# A minibinder for the TNT-related glycohydrolase toxin of Buchananella hordeovulneris

The surface this binder covers begins at the target's N-terminal strand, continues through a loop bearing a tryptophan, and spreads into a patch rich in arginines. The target is a glycohydrolase toxin TNT-related protein from Buchananella hordeovulneris, possibly just one domain of it. The 80-residue binder lays its first helix across this surface and pairs its fourth strand with the target's strand.

Target: MEEVSVNWAPNRGLIPGTEQLFTRLADFTAAFGDIVDRVGHPGGRFFEVQVNGRPLTIGQRAIDPRRAVEPLYRYRIVDLPPGWAIRVGTIAPALGGRGGGTQIQILDQLGGAKTALALVDKGVLVSWPTSR

Starting design: QMPLTDEEPYELDQAEFEIKKLAGQDASSPVEFEYEVLYRSPDGSVKLFLATLTTAEGKIYKFKIKITGNSAKITRLPNQ

In silico complex, binder last:
Amino acid sequence: MEEVSVNWAPNRGLIPGTEQLFTRLADFTAAFGDIVDRVGHPGGRFFEVQVNGRPLTIGQRAIDPRRAVEPLYRYRIVDLPPGWAIRVGTIAPALGGRGGGTQIQILDQLGGAKTALALVDKGVLVSWPTSR
Amino acid sequence: QMPLTDEEPYELDQAEFEIKKLAGQDASSPVEFEYEVLYRSPDGSVKLFLATLTTAEGKIYKFKIKITGNSAKITRLPNQ
């Protein structure tokens, strides 16, 4: 019987009280730039903000260190449709990492978090093939 | 199909590395995941999900994920 266990930090891995919504792309971009990335497949709904054009370390993302070998997918946010929002939070320490990076989700008008694939299909994100 | 809660996409994302490993997929291999809620206890303390992993070649693997608190137990299911 193949069975494995995993665990994680509470509150979607975020420091409580640090969440903020941006309903205007210009406000988000002024604070964080327009480049986000994700370790792992485009069916995920969580991204991290790049700082000074550089991806966060695994420790700043506070994710399983074994995921360091997974592909990094990079995107530019180019649109935020009316009624949508970018939800931002500060990453808490977890899994041996100090955290401190900025995590985001992009929410539709019903508050539903969208996958990277859906966001590219909608024209909210443009994928960035050149970094790898 | 019941929609996922606000927390569940994060929780399920934590299981994906182990699921790929159980399916014999290299960490760098592109795969797709789909999730279905099988059960949530009334107080939310126990949740069960069906995870379907599809490889780049179209091969399908299924897993049961039992979430309690901030942890999950992942069991591979028969291919049928």

Every structure and binding effect here is a computed estimate, with nothing measured. Each step alters the reference, meaning the best design so far, and edits always refer to binder residues.

## Step 1

Asp6Pro + Glu18Asp + Leu22Phe + Ala72Asp is predicted to bind much more weakly than the starting design. Proline at helix position 6 gives up the salt bridges to the target's Arg12 and Arg87, and the shorter Asp18 no longer reaches target Val6. Asp72 puts a charge beside target Trp8, and its backbone hydrogen bond shifts from target Val6 to Ser5. Both lost charge pairing and a disturbed strand could contribute.

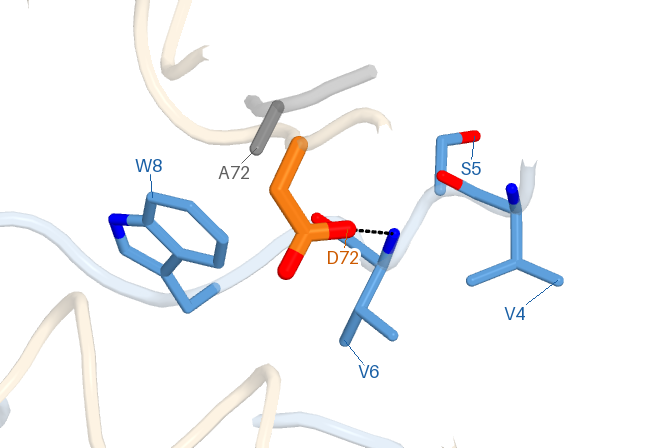
Ala72Asp beside target Val4, Ser5, Val6 and Trp8, with the old side chain gray, the new one orange and target residues blue. Only one of the repeated predictions is pictured each time, with dashes for its possible hydrogen bonds; a bond that most other predictions lack is treated as absent in the text.

## Step 2

Glu11Trp + Ala27Pro makes a poorer predicted binder. Trp11 lies against the target's Trp8, as the glutamate did, and Pro27 brings a binder loop into firmer contact with target Val69 and Glu70. Meanwhile, binder Asn70 loses target Pro10 and binder Ile74 loses target Val6. The added bulk may cost some fit along the strand.

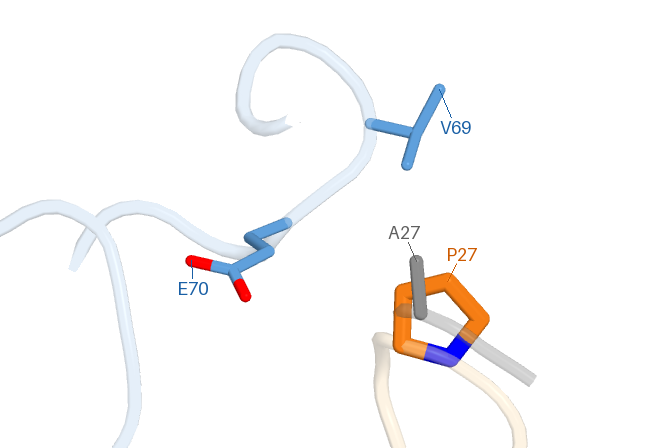
Ala27Pro near target Val69 and Glu70.

## Step 3

With Pro9Glu + Glu16Ser, the design is predicted to bind more tightly and becomes the reference. Pro9 only grazed the target's Arg45, whereas Glu9 lies along it and forms a salt bridge. Ser16 keeps the hydrogen bond to target His41. The new charge pair is a plausible source of the gain, although the edits come together and the binder's Asp6 and Glu7 lose their salt bridges to target Arg12.

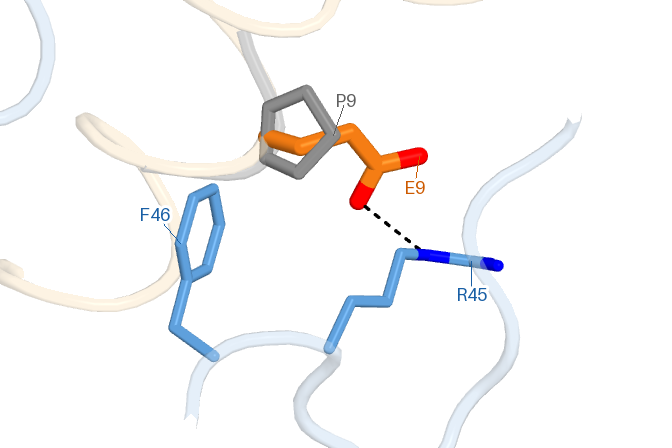
Pro9Glu next to target Arg45 and Phe46.

## Step 4

Asp6Gln + Gly69Tyr + Asn70Trp + Gln80His gives a far poorer predicted binder. Gln6 reduces the salt bridge with target Arg87 to a hydrogen bond, and binder Glu9 loses target Arg45. In the loop before the fourth strand, Tyr69 and Trp70 add bulk without finding new partners, and His80 makes no lasting contact. Weaker charge pairing and a strained loop are both possible causes.

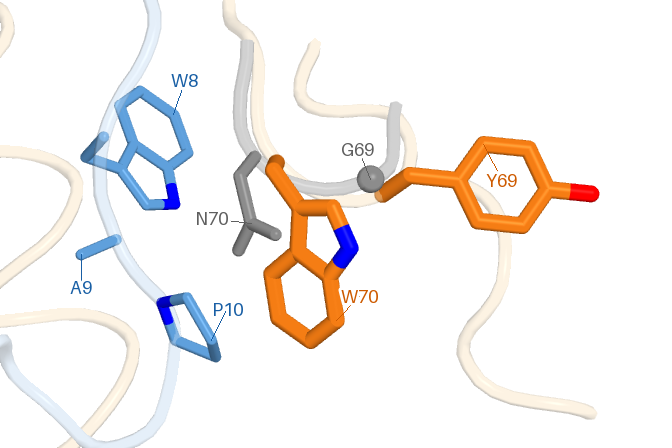
Asn70Trp and Gly69Tyr by target Trp8, Ala9 and Pro10.

## Step 5

The combination Phe17Tyr + Ala27Leu + Ser71Ala + Ile74Val is predicted to bind more weakly. Binder Phe17 nestles among the target's Val6, Asp64, Arg66, Arg67 and Glu70. Tyrosine gains a hydrogen bond to Arg66 but loses Val6 and Glu70, suggesting that the hydroxyl unseats the ring. Leu27 leans on target Val69, while the two strand edits keep their old partners.

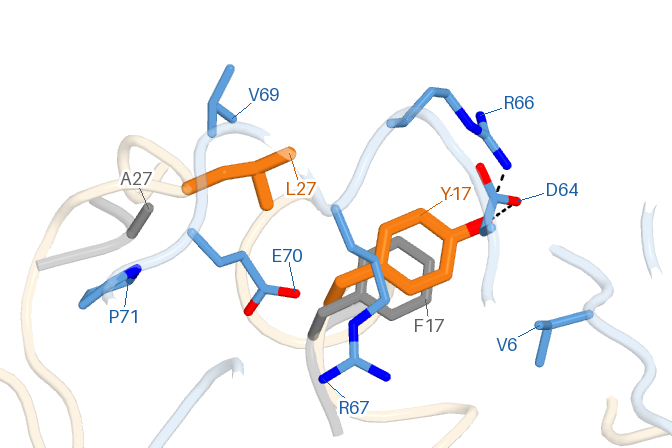
Phe17Tyr and Ala27Leu with target Val6, Asp64, Arg66, Arg67, Val69, Glu70 and Pro71.

## Step 6

Glu11Asp + Ala15Ile + Leu22Phe + Ser71Glu leaves predicted binding about the same, so the reference stays. Asp11 adds a hydrogen bond to the target's Trp8 and Ile15 reaches the same residue, while Phe22 and Glu71 keep their predecessors' contacts. These gains may be offset elsewhere, since binder Glu7 loses its hydrogen bond to the target Arg12 backbone and binder Lys21 approaches the like-charged target Arg66.

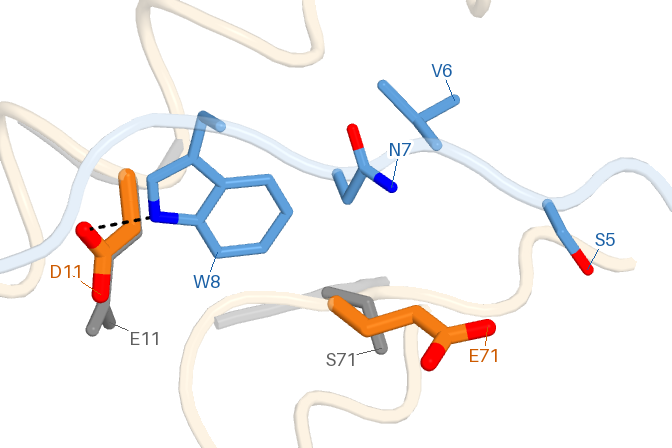
Ser71Glu and Glu11Asp around target Ser5, Val6, Asn7 and Trp8.

## Step 7

Phe33Ile + Ala72Gly is a better predicted binder and takes over as the reference. Both edits remove contacts: Ile33, on the first strand, lets go of target His41, and Gly72 lacks the methyl that touched target Trp8. However, Gly72 keeps its backbone bond to target Val6, and its neighbors gain partners. Ser71 now hydrogen-bonds to target Asn7, and Lys73 forms a salt bridge with target Glu3. Losing the methyl may let the paired strands settle together, though neither edit is tested alone.

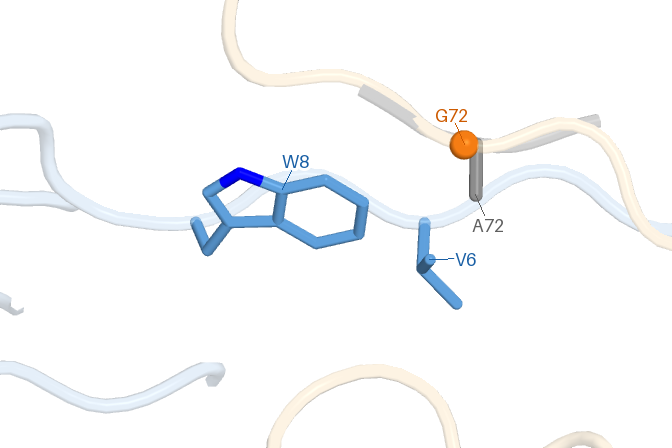
Ala72Gly facing target Val6 and Trp8.

## Step 8

After Asn70Trp + Ser71Leu, the design is predicted to bind much more weakly. Trp70 still touches target Pro10 but loses both the backbone bond and the packing that Asn70 had with target Trp8. Leu71 cannot replace the serine's hydrogen bond to target Asn7, and binder Lys73 parts from target Glu3. The strand pairing appears to loosen around these large hydrophobic residues.

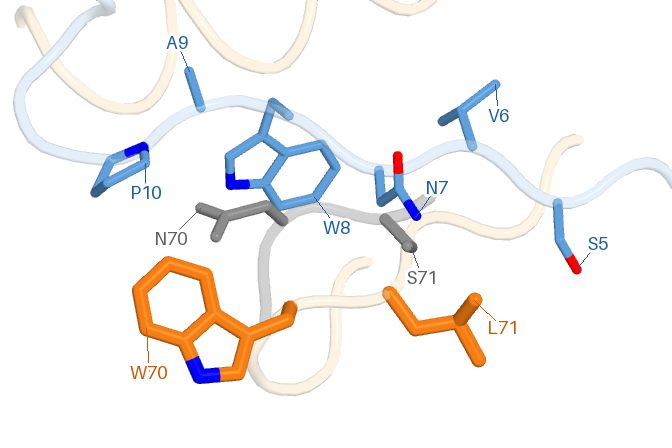
Asn70Trp and Ser71Leu along the target segment from Ser5 to Pro10.

## Step 9

Asn70Gln + Lys73Asp yields a poorer predicted binder. Gln70 preserves the contacts with target Trp8 and Pro10 and adds a hydrogen bond to the Trp8 backbone. Asp73 gains a hydrogen bond to target Ser5, but puts a negative charge beside target Glu3, where lysine made a salt bridge. That reversal is the likelier cause.

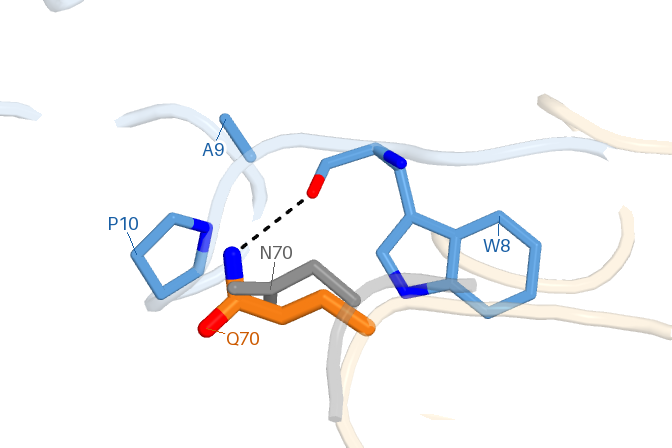
Asn70Gln beside target Trp8, Ala9 and Pro10.

## Step 10

Glu18Leu + Leu77Phe makes no appreciable difference to predicted binding and is not kept. Leu18 trades the salt bridge with target Arg66 for nonpolar contact with that residue and target Val6, while still touching target Val4. Position 77 has no steady partner either way. The salt bridge from position 18 therefore looks replaceable.

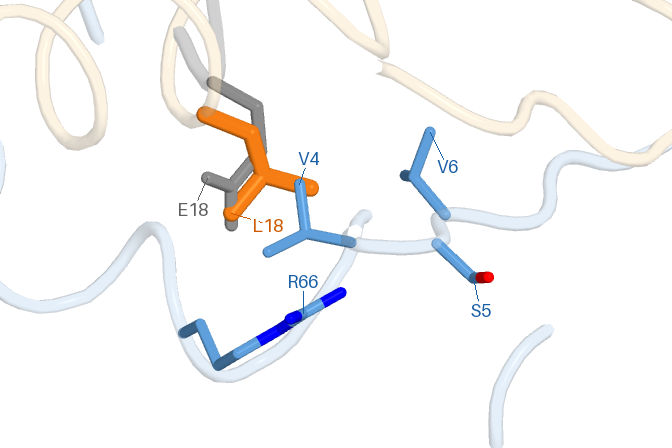
Glu18Leu among target Val4, Ser5, Val6 and Arg66.

## Step 11

Tyr10Asp + Ile67Leu is predicted to bind far more weakly. The complex can no longer be modelled with confidence, so only the old contacts are informative. Binder Tyr10 fits among the target's Trp8, Arg12, Gly13 and Phe46, and Ile67, on the third strand, touches Trp8. Swapping that broad aromatic ring for a small acid probably matters more than the conservative leucine edit.

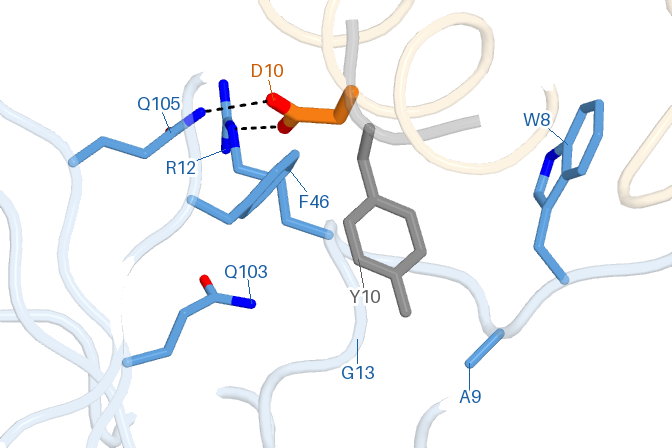
Tyr10Asp with target Trp8, Ala9, Arg12, Gly13, Phe46, Gln103 and Gln105.

## Step 12

Asp13Gln + Ser28Leu + Gly72Glu + Lys73Glu is a much poorer predicted binder. No reliable placement emerges, but the reference suggests reasons. Gln13 removes the charge that paired with target Arg38, Glu72 introduces a long acid where the strands meet at target Val6, and Glu73 would repel target Glu3. Loop residue Ser28 was only marginally in contact.

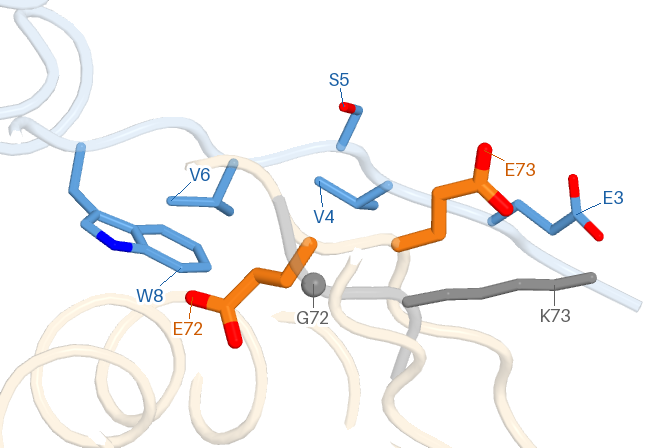
Gly72Glu and Lys73Glu opposite target Glu3, Val4, Ser5, Val6 and Trp8.

## Step 13

With Ile74Lys + Arg76Ile, the design is predicted to bind more weakly. The original residues made backbone hydrogen bonds to target Val4 and Glu2, respectively, and both bonds disappear. Lys74 instead touches target Trp8, which suggests that the strand has shifted. A charged side chain seems a poor match for the valine that Ile74 rested against.

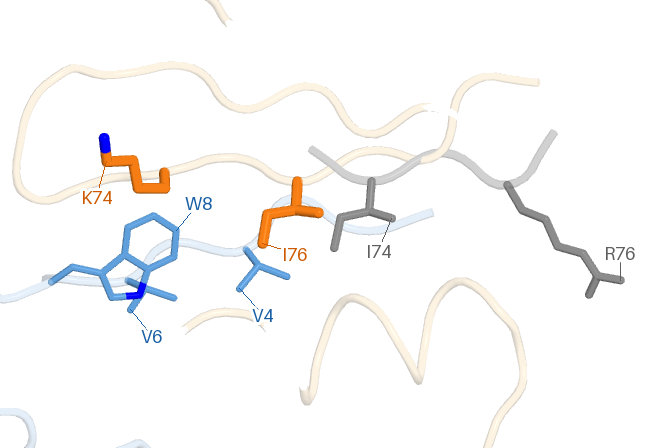
Ile74Lys and Arg76Ile near target Val4, Val6 and Trp8, with the old binder superimposed on the new pose.

## Step 14

Glu9Pro + Gln14Arg + Ala15Val + Gly72Ala produces a far poorer predicted binder. Pro9 forfeits the salt bridge to target Arg45, and Arg14 replaces a hydrogen bond to target Arg67 with a like-charge encounter. Val15 only brushes the target. With alanine back at 72, the binder's Ser71 and Lys73 lose the bonds gained in step 7, supporting the idea that glycine helps seat the strand.

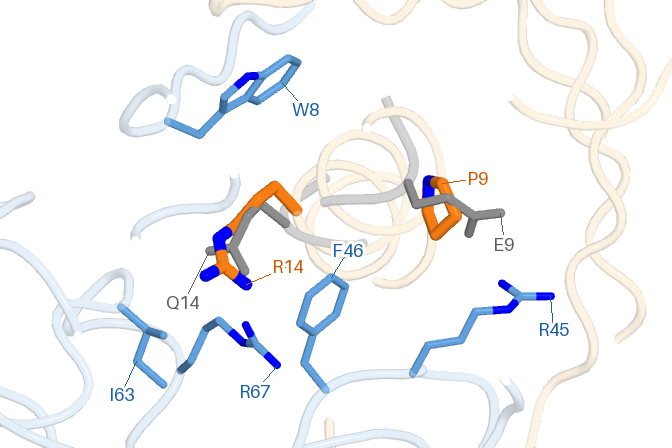
Gln14Arg and Glu9Pro with target Trp8, Arg45, Phe46, Ile63 and Arg67.

## Step 15

Ala15Met + Glu18Ala + Glu32Asp + Ile74Val is predicted to bind more tightly, making it the new reference. Met15 extends from the helix onto the target's Val6 and Trp8, which alanine scarcely reached. Ala18 gives up the salt bridge to target Arg66 but still touches target Val4. Val74 keeps its backbone bond to Val4 while losing the side-chain contact, and Asp32 has no steady partner. Methionine is the most plausible contributor, perhaps helped by the smaller residues nearby.

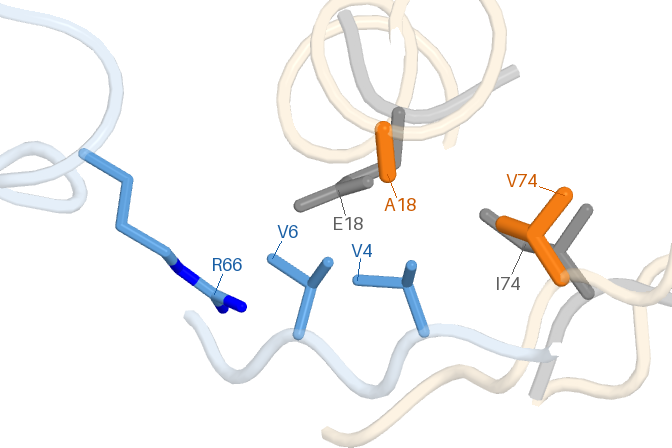
Ile74Val and Glu18Ala near target Val4, Val6 and Arg66.

## Step 16

The pair Glu7Gly + Ala18Ile is predicted to bind much more weakly. In the current reference, binder Glu7 touches target Asn11 and holds target Arg12 through both a salt bridge and a hydrogen bond to its backbone. Glycine loses all of this and may also destabilize the helix. Ile18 contacts target Val6 instead of Val4, and binder Tyr10 and Phe17 each lose some packing.

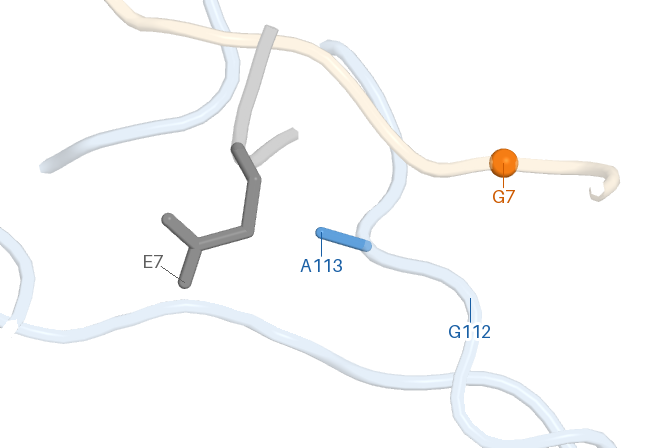
Glu7Gly with target Gly112 and Ala113, the old binder superimposed on the new pose.

## Step 17

Glu11Lys + Ala27Val is a much poorer predicted binder. Lys11 still lies against target Trp8, and Val27 adds target Glu70 to its contact with Val69, so the local contacts do not explain the drop. Farther off, the binder's Asn70, Ser71 and Lys73 lose their respective links to target Pro10, Asn7 and Glu3, hinting at a less well seated strand.

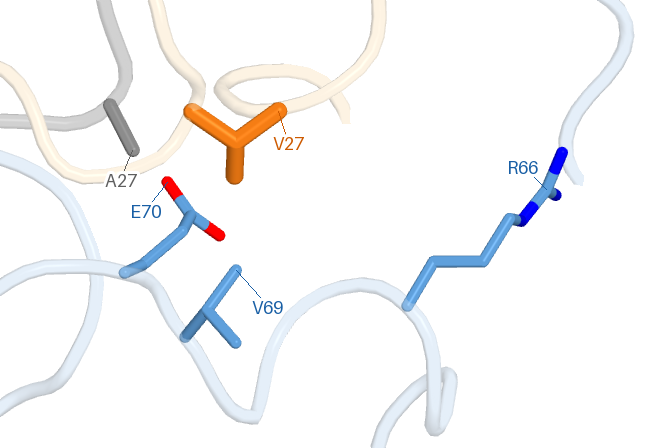
Ala27Val beside target Arg66, Val69 and Glu70.

## Step 18

Glu11Val + Ala18Val + Leu22Met + Ser71Ala is predicted to bind more weakly. Val11 stays against target Trp8 and Val18 gains target Val6, but Met22 loses target Glu3 and Ala71 cannot hydrogen-bond to target Asn7. Binder Tyr10 and Asn70 also stop packing against Trp8. Two beta-branched valines, which helices accommodate poorly, may disturb the fit.

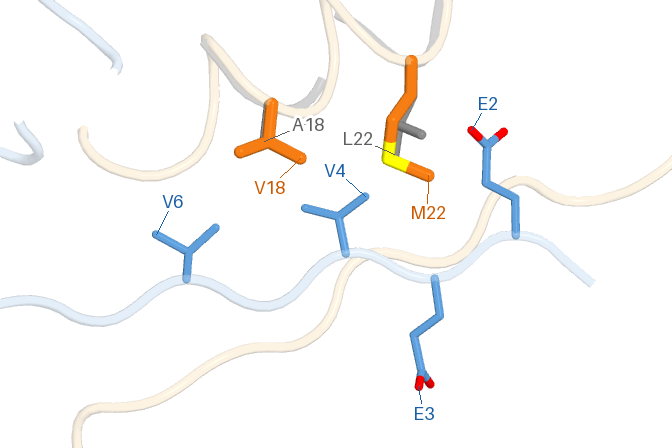
Leu22Met and Ala18Val against target Glu2, Glu3, Val4 and Val6.

## Step 19

Glu7Trp + Tyr10Lys + Gln14Ser + Val74Leu gives a far poorer predicted binder. Its position on the target is too uncertain to read contacts from. The edits remove the acid that held target Arg12, the aromatic ring beside target Trp8 and Phe46, and the amide bonded to target Arg67, while enlarging a strand residue opposite target Val4. As in step 11, replacing Tyr10 accompanies the loss of a dependable pose.

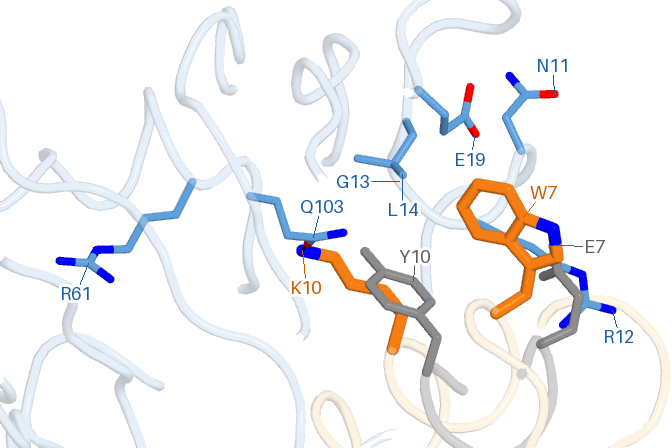
Tyr10Lys and Glu7Trp with target Asn11, Arg12, Gly13, Leu14, Glu19, Arg61 and Gln103.

## The final design

The best design is the reference from step 15, carrying Pro9Glu + Ala15Met + Glu16Ser + Glu18Ala + Glu32Asp + Phe33Ile + Ala72Gly + Ile74Val. It is predicted to bind far more tightly than the starting design, with a confidently modelled interface.

Final sequence: QMPLTDEEEYELDQMSFAIKKLAGQDASSPVDIEYEVLYRSPDGSVKLFLATLTTAEGKIYKFKIKITGNSGKVTRLPNQ

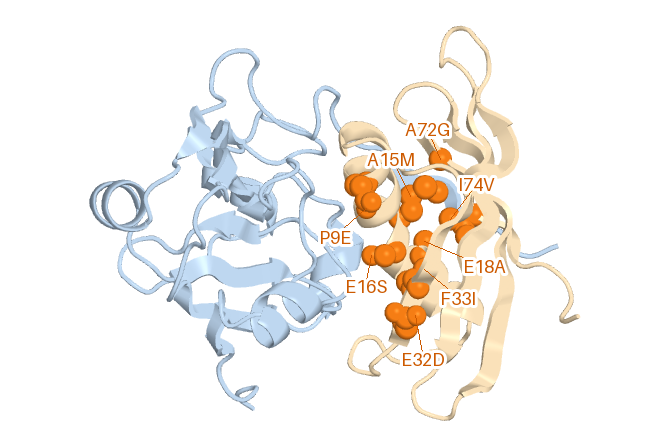
The whole final complex, with the target pale blue, the binder pale orange and side chains that differ from the start as orange spheres.

## What this target wants

The predictions favor a binder that surrounds the target's Trp8 and covers its Val4 and Val6. Binder Tyr10 supplies an aromatic ring between target Trp8 and Phe46, while Met15 gives flexible hydrophobic reach and Phe17 sits between target Val6 and the Arg66 helix. Binder Leu22 and Ile67 complete the cover, and alanine suffices at 18.

They also favor acids at binder positions 6, 7, 9 and 13, facing target Arg87, Arg12, Arg45 and Arg38, respectively, with a neutral glutamine at 14 for target Arg67. Along the paired strand, the preferred pattern is a compact polar Asn70 and Ser71, glycine at 72, a positive Lys73 for target Glu3, and a modest hydrophobic residue at 74.

Since edits always come in groups, individual preferences remain inferences. The predictions argue against replacing Tyr10 with a charged residue, putting tryptophan at 70 or acids at 72 and 73, and bringing positive charge to 11 or 14. Extra bulk at 27 appears only in poorer predicted binders, a reminder that more contact is not enough if the helix or strand loses its fit.